The binder covered a mostly helical surface of its target, where aromatic side chains and leucines lay among lysines. The target was a LexA repressor DNA-binding domain-containing protein from unclassified Elusimicrobiota, possibly one domain of it, and the binder was a nanobody. All structures and binding effects described here were computed, and none was measured.

Target sequence: MLKFKTYKLHKNILYLIGSSIKKRGFPPTEAEISKYLKISSGSAHYHLKLLKEQGLIKFRYGKSKRNARGLRLR

Starting nanobody: EVQLLESGGGLVQPGGSLRLSCAASGRTDDLFSLAWFRQAPGKERELVSEILWGDITLYADSVKGRFTISRDNSKNTLYLQMNSLKPEDTAVYYCNAGRFEGLRFYDYWGQGTLVTVSS

Computed backbone of the complex, before any changes:
Amino acid sequence: MLKFKTYKLHKNILYLIGSSIKKRGFPPTEAEISKYLKISSGSAHYHLKLLKEQGLIKFRYGKSKRNARGLRLR
Amino acid sequence: EVQLLESGGGLVQPGGSLRLSCAASGRTDDLFSLAWFRQAPGKERELVSEILWGDITLYADSVKGRFTISRDNSKNTLYLQMNSLKPEDTAVYYCNAGRFEGLRFYDYWGQGTLVTVSS
Repeated sequence: MLKFKTYKLHKNILYLIGSSIKKRGFPPTEAEISKYLKISSGSAHYHLKLLKEQGLIKFRYGKSKRNARGLRLR
Repeated sequence: EVQLLESGGGLVQPGGSLRLSCAASGRTDDLFSLAWFRQAPGKERELVSEILWGDITLYADSVKGRFTISRDNSKNTLYLQMNSLKPEDTAVYYCNAGRFEGLRFYDYWGQGTLVTVSS
């Protein structure tokens, strides 16, 4: 069950990813998401994982480490 | 600046169907999201379904395959078709619209429409 605070946070994350790709040509890193939205790096990681499970974002397949610019909107 | 008005709620037997409508007015041309939430007595409000970026639809696991979200841009109206209704679907259903101004998210709520599923 998705709490209302989590809903708003997820909208902010999705918009930040989309806005970054549109304006700069590449997505934000996880660290940039954490810093901009003023949430812990653990929280940013957790919520990106949830959005991935929902099919709204993805990481590029084949990286042994998560690439800092590997986030993609579905 | 966005007003939302739900309609279509009522009393229905298990297995029945209802179609909820949400008429939107005001500044509706740049909405990021449109959604249905519901709140059952004694429970937290929960997301039922949403449309993102105008065309990506999401559903709560509990309603997948039974509920369909859609919209009619010519009428500025969001719909929720609810089929195979169950008693656990009993709740007040709320329409929600979201917009970004800059990078700040703002949302707007209707007053809700009651759906009761009971024998």

Residues were numbered sequentially along each chain, without an antibody scheme. At the outset, the binder's framework residues F37, L47 and W109 covered target F4 and Y7, while CDR1, CDR2 and CDR3 gathered around target K11. Each candidate carried replacements in the binder and was compared with the baseline, the best design up to that point.

The first candidate, W53D+F100D, was a far poorer predicted binder. In the baseline, CDR2's W53 rested on target L14 and L73, and CDR3's F100 on target K11, N12 and Y15. With aspartates there, no reliable binding arrangement emerged. Short, charged side chains probably could not replace the nonpolar surface of the rings.

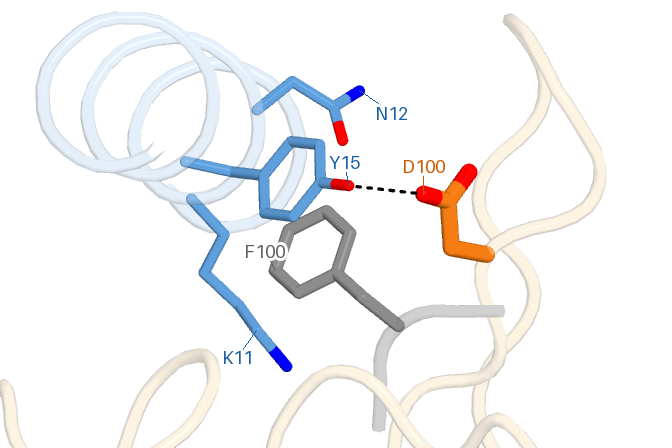
F100D beside target K11, N12 and Y15, with the old side chain in gray, the new one in orange and target residues in blue. Throughout, dashed lines are the polar contacts of just the one model drawn; the text goes by what most predictions agree on, which may be fewer bonds.

With G102T+F105W, predicted affinity decreased sharply. Both sites were in CDR3, where G102 grazed target Y15 and F105 lay against target K8 and K11. The candidate could not be placed with confidence. Tryptophan may have been too bulky, or the loop may have needed glycine's flexibility.

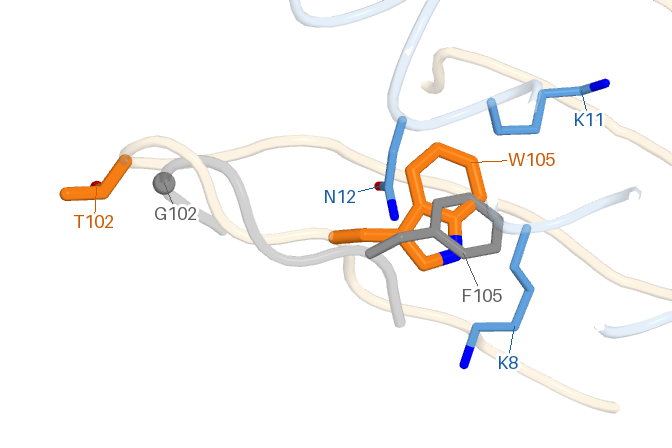
F105W and G102T with target K8, K11 and N12.

L52F+N96R was predicted to be strongly deleterious. L52, in CDR2, had contacted target K11 and L56, while N96, at the base of CDR3, had brushed target Y7. Both replacements added bulk, and arginine brought positive charge toward a lysine-bearing surface. No convincing complex resulted, and this candidate alone could not separate the two effects.

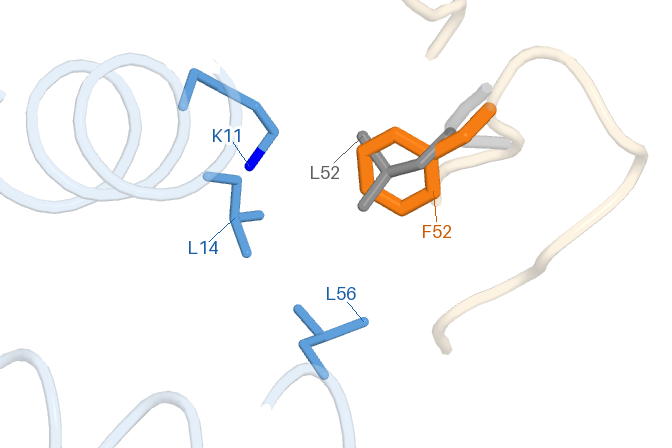
L52F, overlaid on the baseline pose, with target K11, L14 and L56.

E50K+I56V was expected to reduce affinity greatly. CDR2's E50 had leaned on and hydrogen-bonded to target Y7, and formed a salt bridge with target K11. Binder I56 only skimmed target L56 and R74. The model found no dependable fit. Placing a lysine opposite a lysine seemed a likelier cause than trimming a marginal isoleucine.

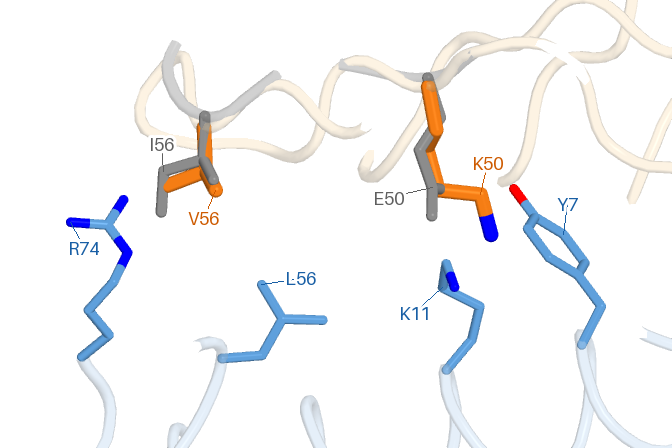
I56V and E50K, overlaid on the baseline pose, with target Y7, K11, L56 and R74.

For W53S+F100S, predicted binding was much reduced. The rings that had covered target L14, L73 and Y15 gave way to small hydroxyl groups, leaving no trustworthy pose. Since neutral serines failed as the aspartates had, lost packing was a better common explanation than added charge.

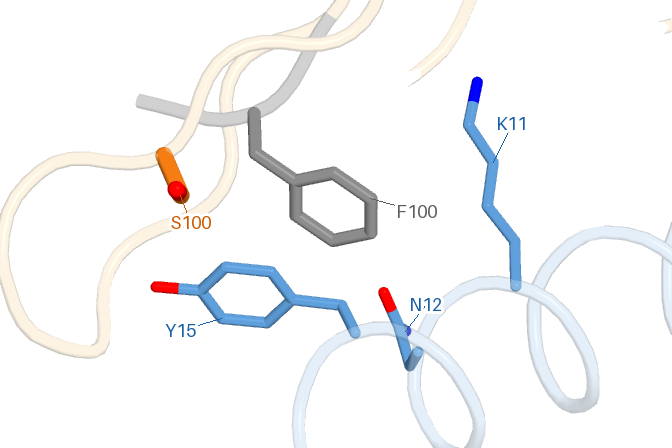
F100S with target K11, N12 and Y15.

The next candidate, D29S+F100S, also showed a large decrease in predicted affinity. It kept W53, yet its placement was still uncertain. D29, in CDR1, had no persistent target contact, so suspicion fell on the loss of F100 from target K11, N12 and Y15, although an effect on CDR1's shape remained possible.

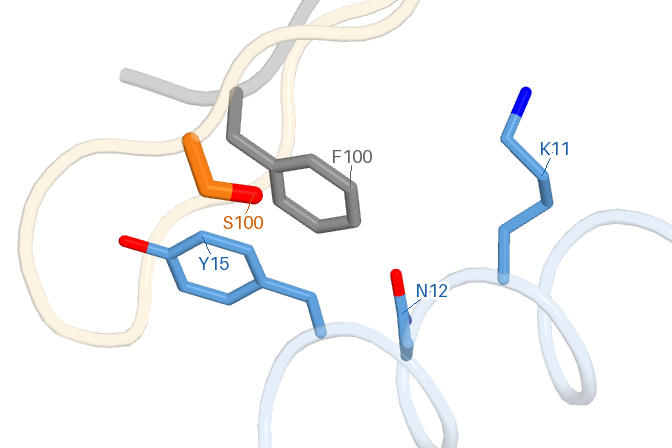
F100S beside target K11, N12 and Y15.

L52R+I56D made a much poorer predicted binder, with no well-defined complex. Arginine replaced a leucine lying between target K11 and L56, where it could have repelled the lysine while offering the leucine an unsuitable partner. The aspartate, near target R74, evidently did not compensate.

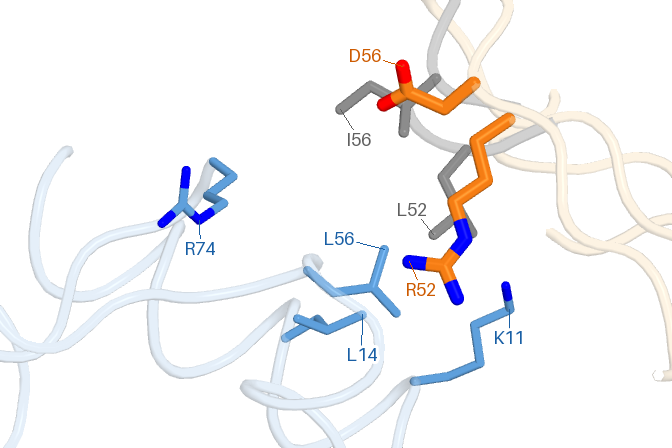
L52R and I56D with target K11, L14, L56 and R74.

With I56F+N96V, predicted binding fell steeply and the pose became unreliable. The original residues had only slight contact, binder I56 with target L56 and R74, and binder N96 with target Y7. Those contacts did not explain so large a loss.

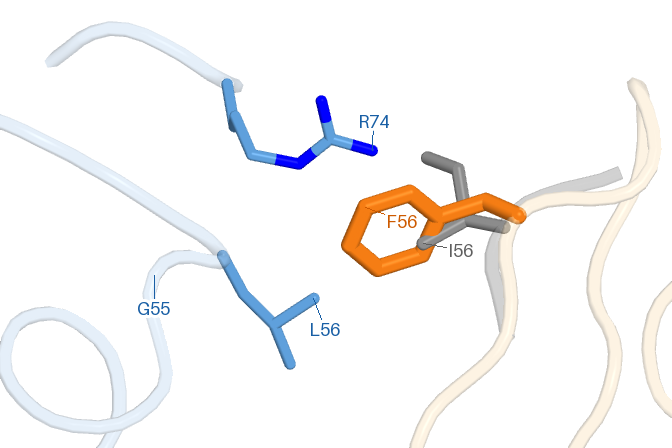
I56F, overlaid on the baseline pose, with target G55, L56 and R74.

L52F alone was predicted to be roughly neutral, and the baseline stayed. The ring kept the contact with target L56 and exchanged target K11 for L14. Binder W53 gained target Y15 and G18, and binder E46 formed a salt bridge with target K3, so new contacts did not guarantee progress. The result also implicated N96R in the earlier loss with L52F+N96R.

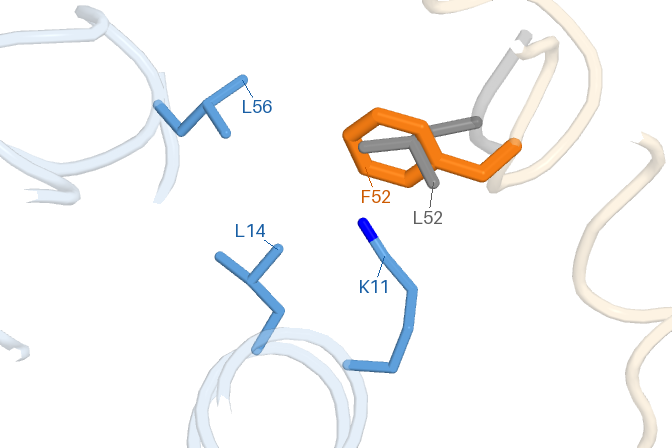
L52F with target K11, L14 and L56.

L52A, by comparison, was predicted to be highly deleterious, and no credible complex was found. Alanine's methyl group was probably too short to fill the space between target K11 and L56. Together with the tolerated phenylalanine, this suggested that position 52 needed substantial nonpolar bulk.

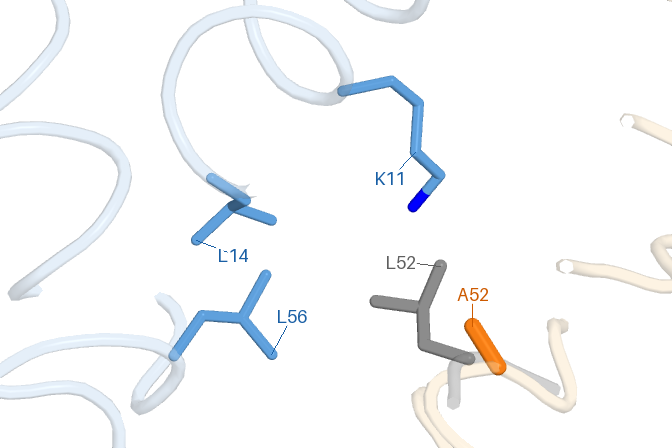
L52A with target K11, L14 and L56.

Predicted affinity for L52S+L58E decreased greatly. Both CDR2 leucines had pressed against target L56, and their polar replacements left the binder without a settled position. Serine's small size might have been enough to explain this, given the alanine result, so the cost of the glutamate remained unknown.

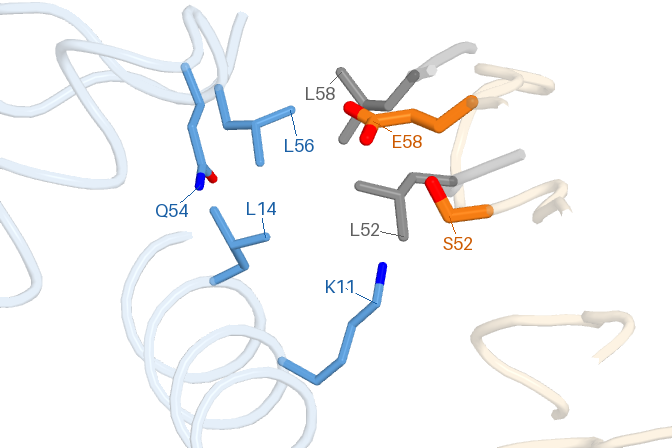
L52S and L58E with target K11, L14, Q54 and L56.

F105M+Y106I was expected to enhance affinity greatly, and became the baseline. M105 kept phenylalanine's contacts with target K8 and K11, while position 106 had no lasting contact before or after. Binder F32 gained target L14 and binder D107 gained target F4, although binder L103 lost target Y15. Flexible methionine may have fitted the lysines' hydrocarbon stems better than a rigid ring, but isoleucine could equally have helped by reshaping CDR3.

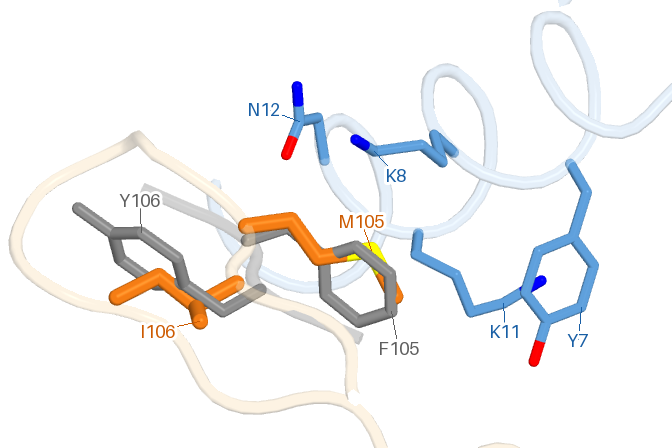
F105M and Y106I with target Y7, K8, K11 and N12.

With D107S added, predicted binding was improved, and this replacement too was carried forward. Serine preserved the CDR3 contact with target F4 but gave up the salt bridge to target K8, while binder L103 picked up target L16. A salt bridge must repay the cost of stripping water from its charges, and a small neutral residue may simply have sat more comfortably beside the F4 ring.

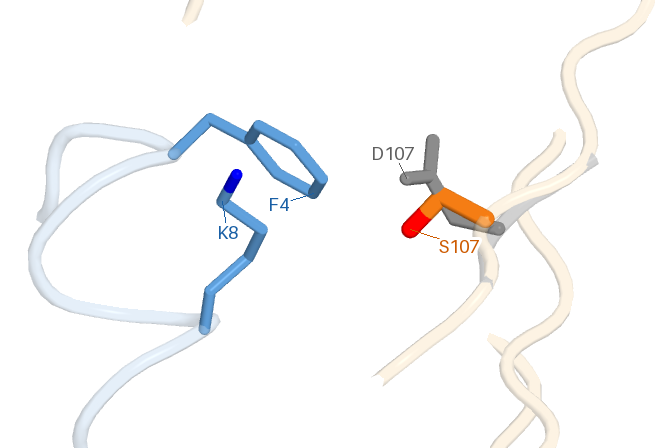
D107S with target F4 and K8.

L103M left predicted binding essentially unchanged and was not kept. In this comparison, the CDR3 leucine touched target L16 and also Y15, a contact that came and went. Methionine retained both and reached target Y36. The longer nonpolar chain apparently fitted without offering a net advantage.

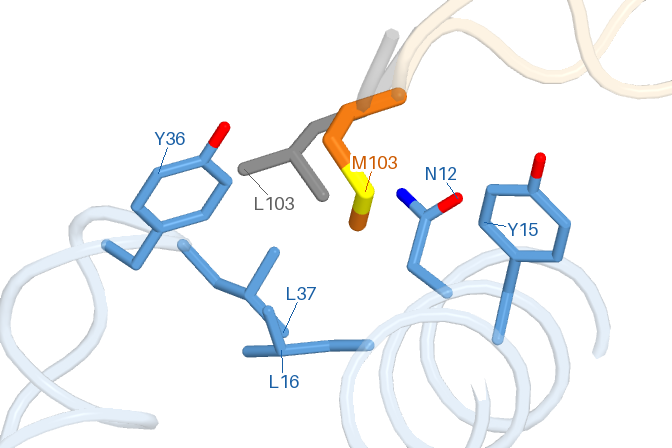
L103M with target N12, Y15, L16, Y36 and L37.

I56P+E101R gave a better predicted binder and became the new baseline. Proline gave up isoleucine's light touch on target L56 and R74, and CDR3 position 101 had no regular contact as either glutamate or arginine. Instead, binder T57 settled onto target L56 and binder L58 onto target Q54. Proline may have held CDR2 in a favorable shape, but neither replacement was tested alone.

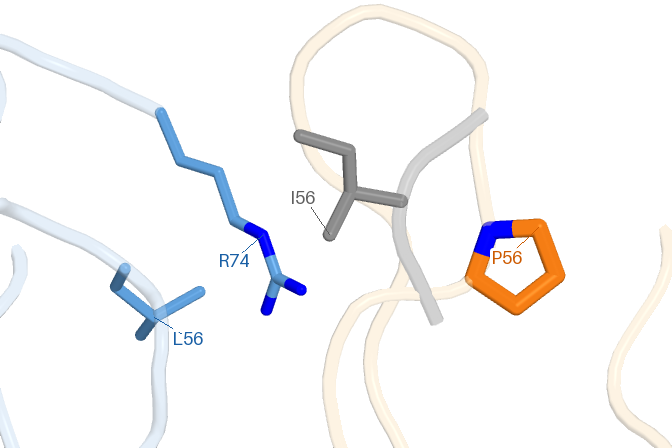
I56P with target L56 and R74.

T57V+F100L was expected to reduce affinity severely. Valine removed the hydroxyl from the CDR2 residue touching target L56, and leucine removed the ring lying on target K11, N12 and Y15. No binding mode stood out. Nonpolar character alone may have been insufficient at position 100, though the valine could have shared the blame.

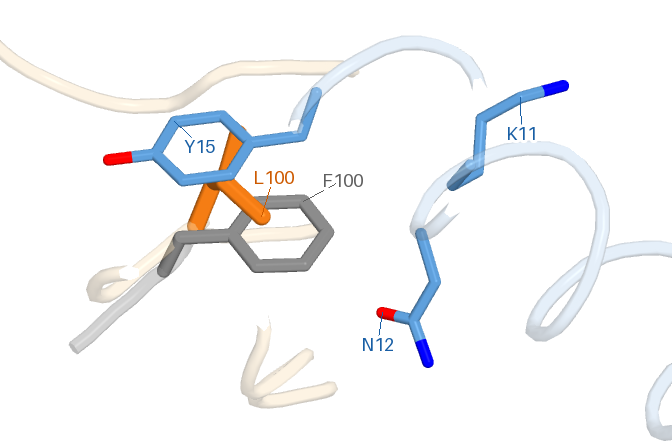
F100L, overlaid on the baseline pose, with target K11, N12 and Y15.

For F100W+G102L, predicted affinity dropped sharply. Tryptophan still met target K11, N12 and Y15, but L102 lacked glycine's glancing contact with Y15. Binder M105 gained target Y7 and a backbone hydrogen bond to target N12, while binder F32 lost target L14 and Y15. The added bulk in CDR3 may have displaced CDR1 from the helix.

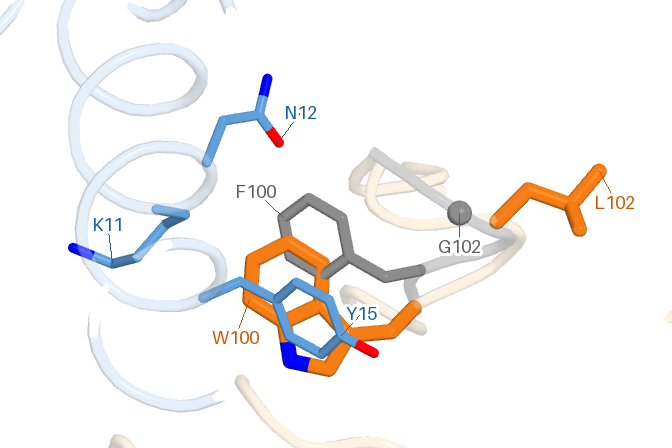
F100W and G102L with target K11, N12 and Y15.

The candidate S33Y+L103V was a far poorer predicted binder and could not be positioned reliably. CDR1's S33 had sat just within reach of target Y7 and K11, where tyrosine could have caused crowding. Binder L103 had rested on target L16 and Y36, which the shorter valine might have failed to reach.

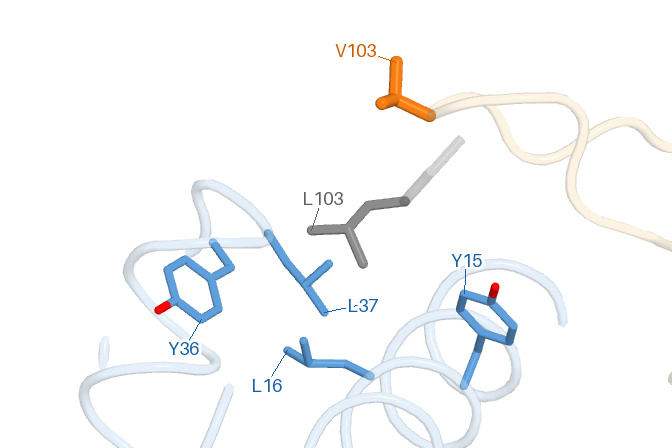
L103V, overlaid on the baseline pose, with target Y15, L16, Y36 and L37.

F32D was predicted to be deleterious. The CDR1 ring had covered target K11, L14 and Y15, whereas aspartate held no stable contact, despite the nearby lysine. Binder W53 also lost target L73, and binder F100 lost target N12. Gains by binder L103 on target Y15 and by binder M105 on target Y7 and N12 did not compensate, suggesting that this spot wanted nonpolar cover more than an opposite charge.

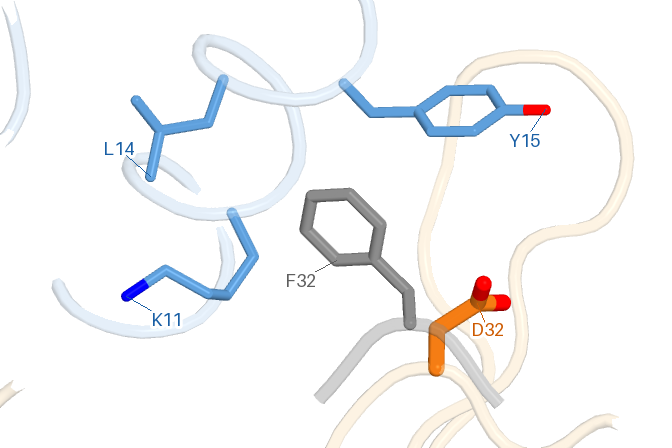
F32D with target K11, L14 and Y15.

The best design overall carried I56P+E101R+F105M+Y106I+D107S. It was a far better predicted binder than the starting nanobody, and its interface was modelled with confidence.

Final nanobody: EVQLLESGGGLVQPGGSLRLSCAASGRTDDLFSLAWFRQAPGKERELVSEILWGDPTLYADSVKGRFTISRDNSKNTLYLQMNSLKPEDTAVYYCNAGRFRGLRMISYWGQGTLVTVSS

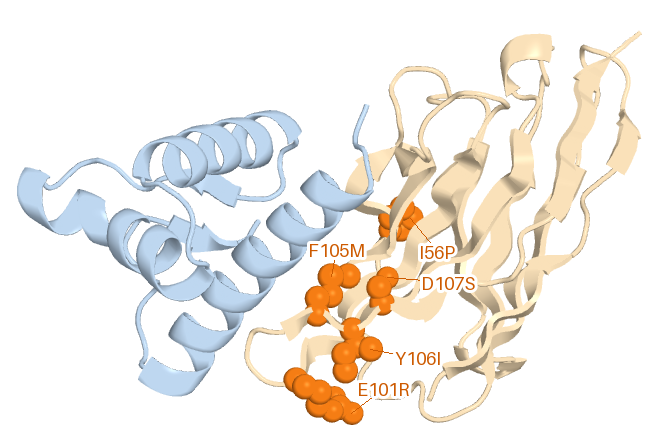
The whole final complex, with the target in pale blue, the binder in pale orange and side chains that differ from the start as orange spheres.

Taken together, the predictions favored nonpolar cover around target K11, L14 and Y15, supplied by binder F32, F100 and a leucine or phenylalanine at 52. Binder E50 provided the polar partner for target Y7 and K11. Around this center, binder W53 met target L73, T57 and L58 met target L56, and a leucine or methionine at 103 reached target L16 and Y36. Framework residues F37, L47 and W109, never varied, covered target F4 and Y7. Along target F4, K8 and K11, the predictions preferred methionine at binder 105, paired with I106, and serine over aspartate at 107. Proline at 56 and arginine at 101 were favored as a pair.

The clearest things to avoid, by these predictions, were aspartate at binder 32, alanine at 52 and arginine at 96. Replacing E50, W53, F100 or G102 also looked risky, although each was changed only alongside another residue. Overall, the predictions favored keeping the aromatic center intact and adjusting the loops around it.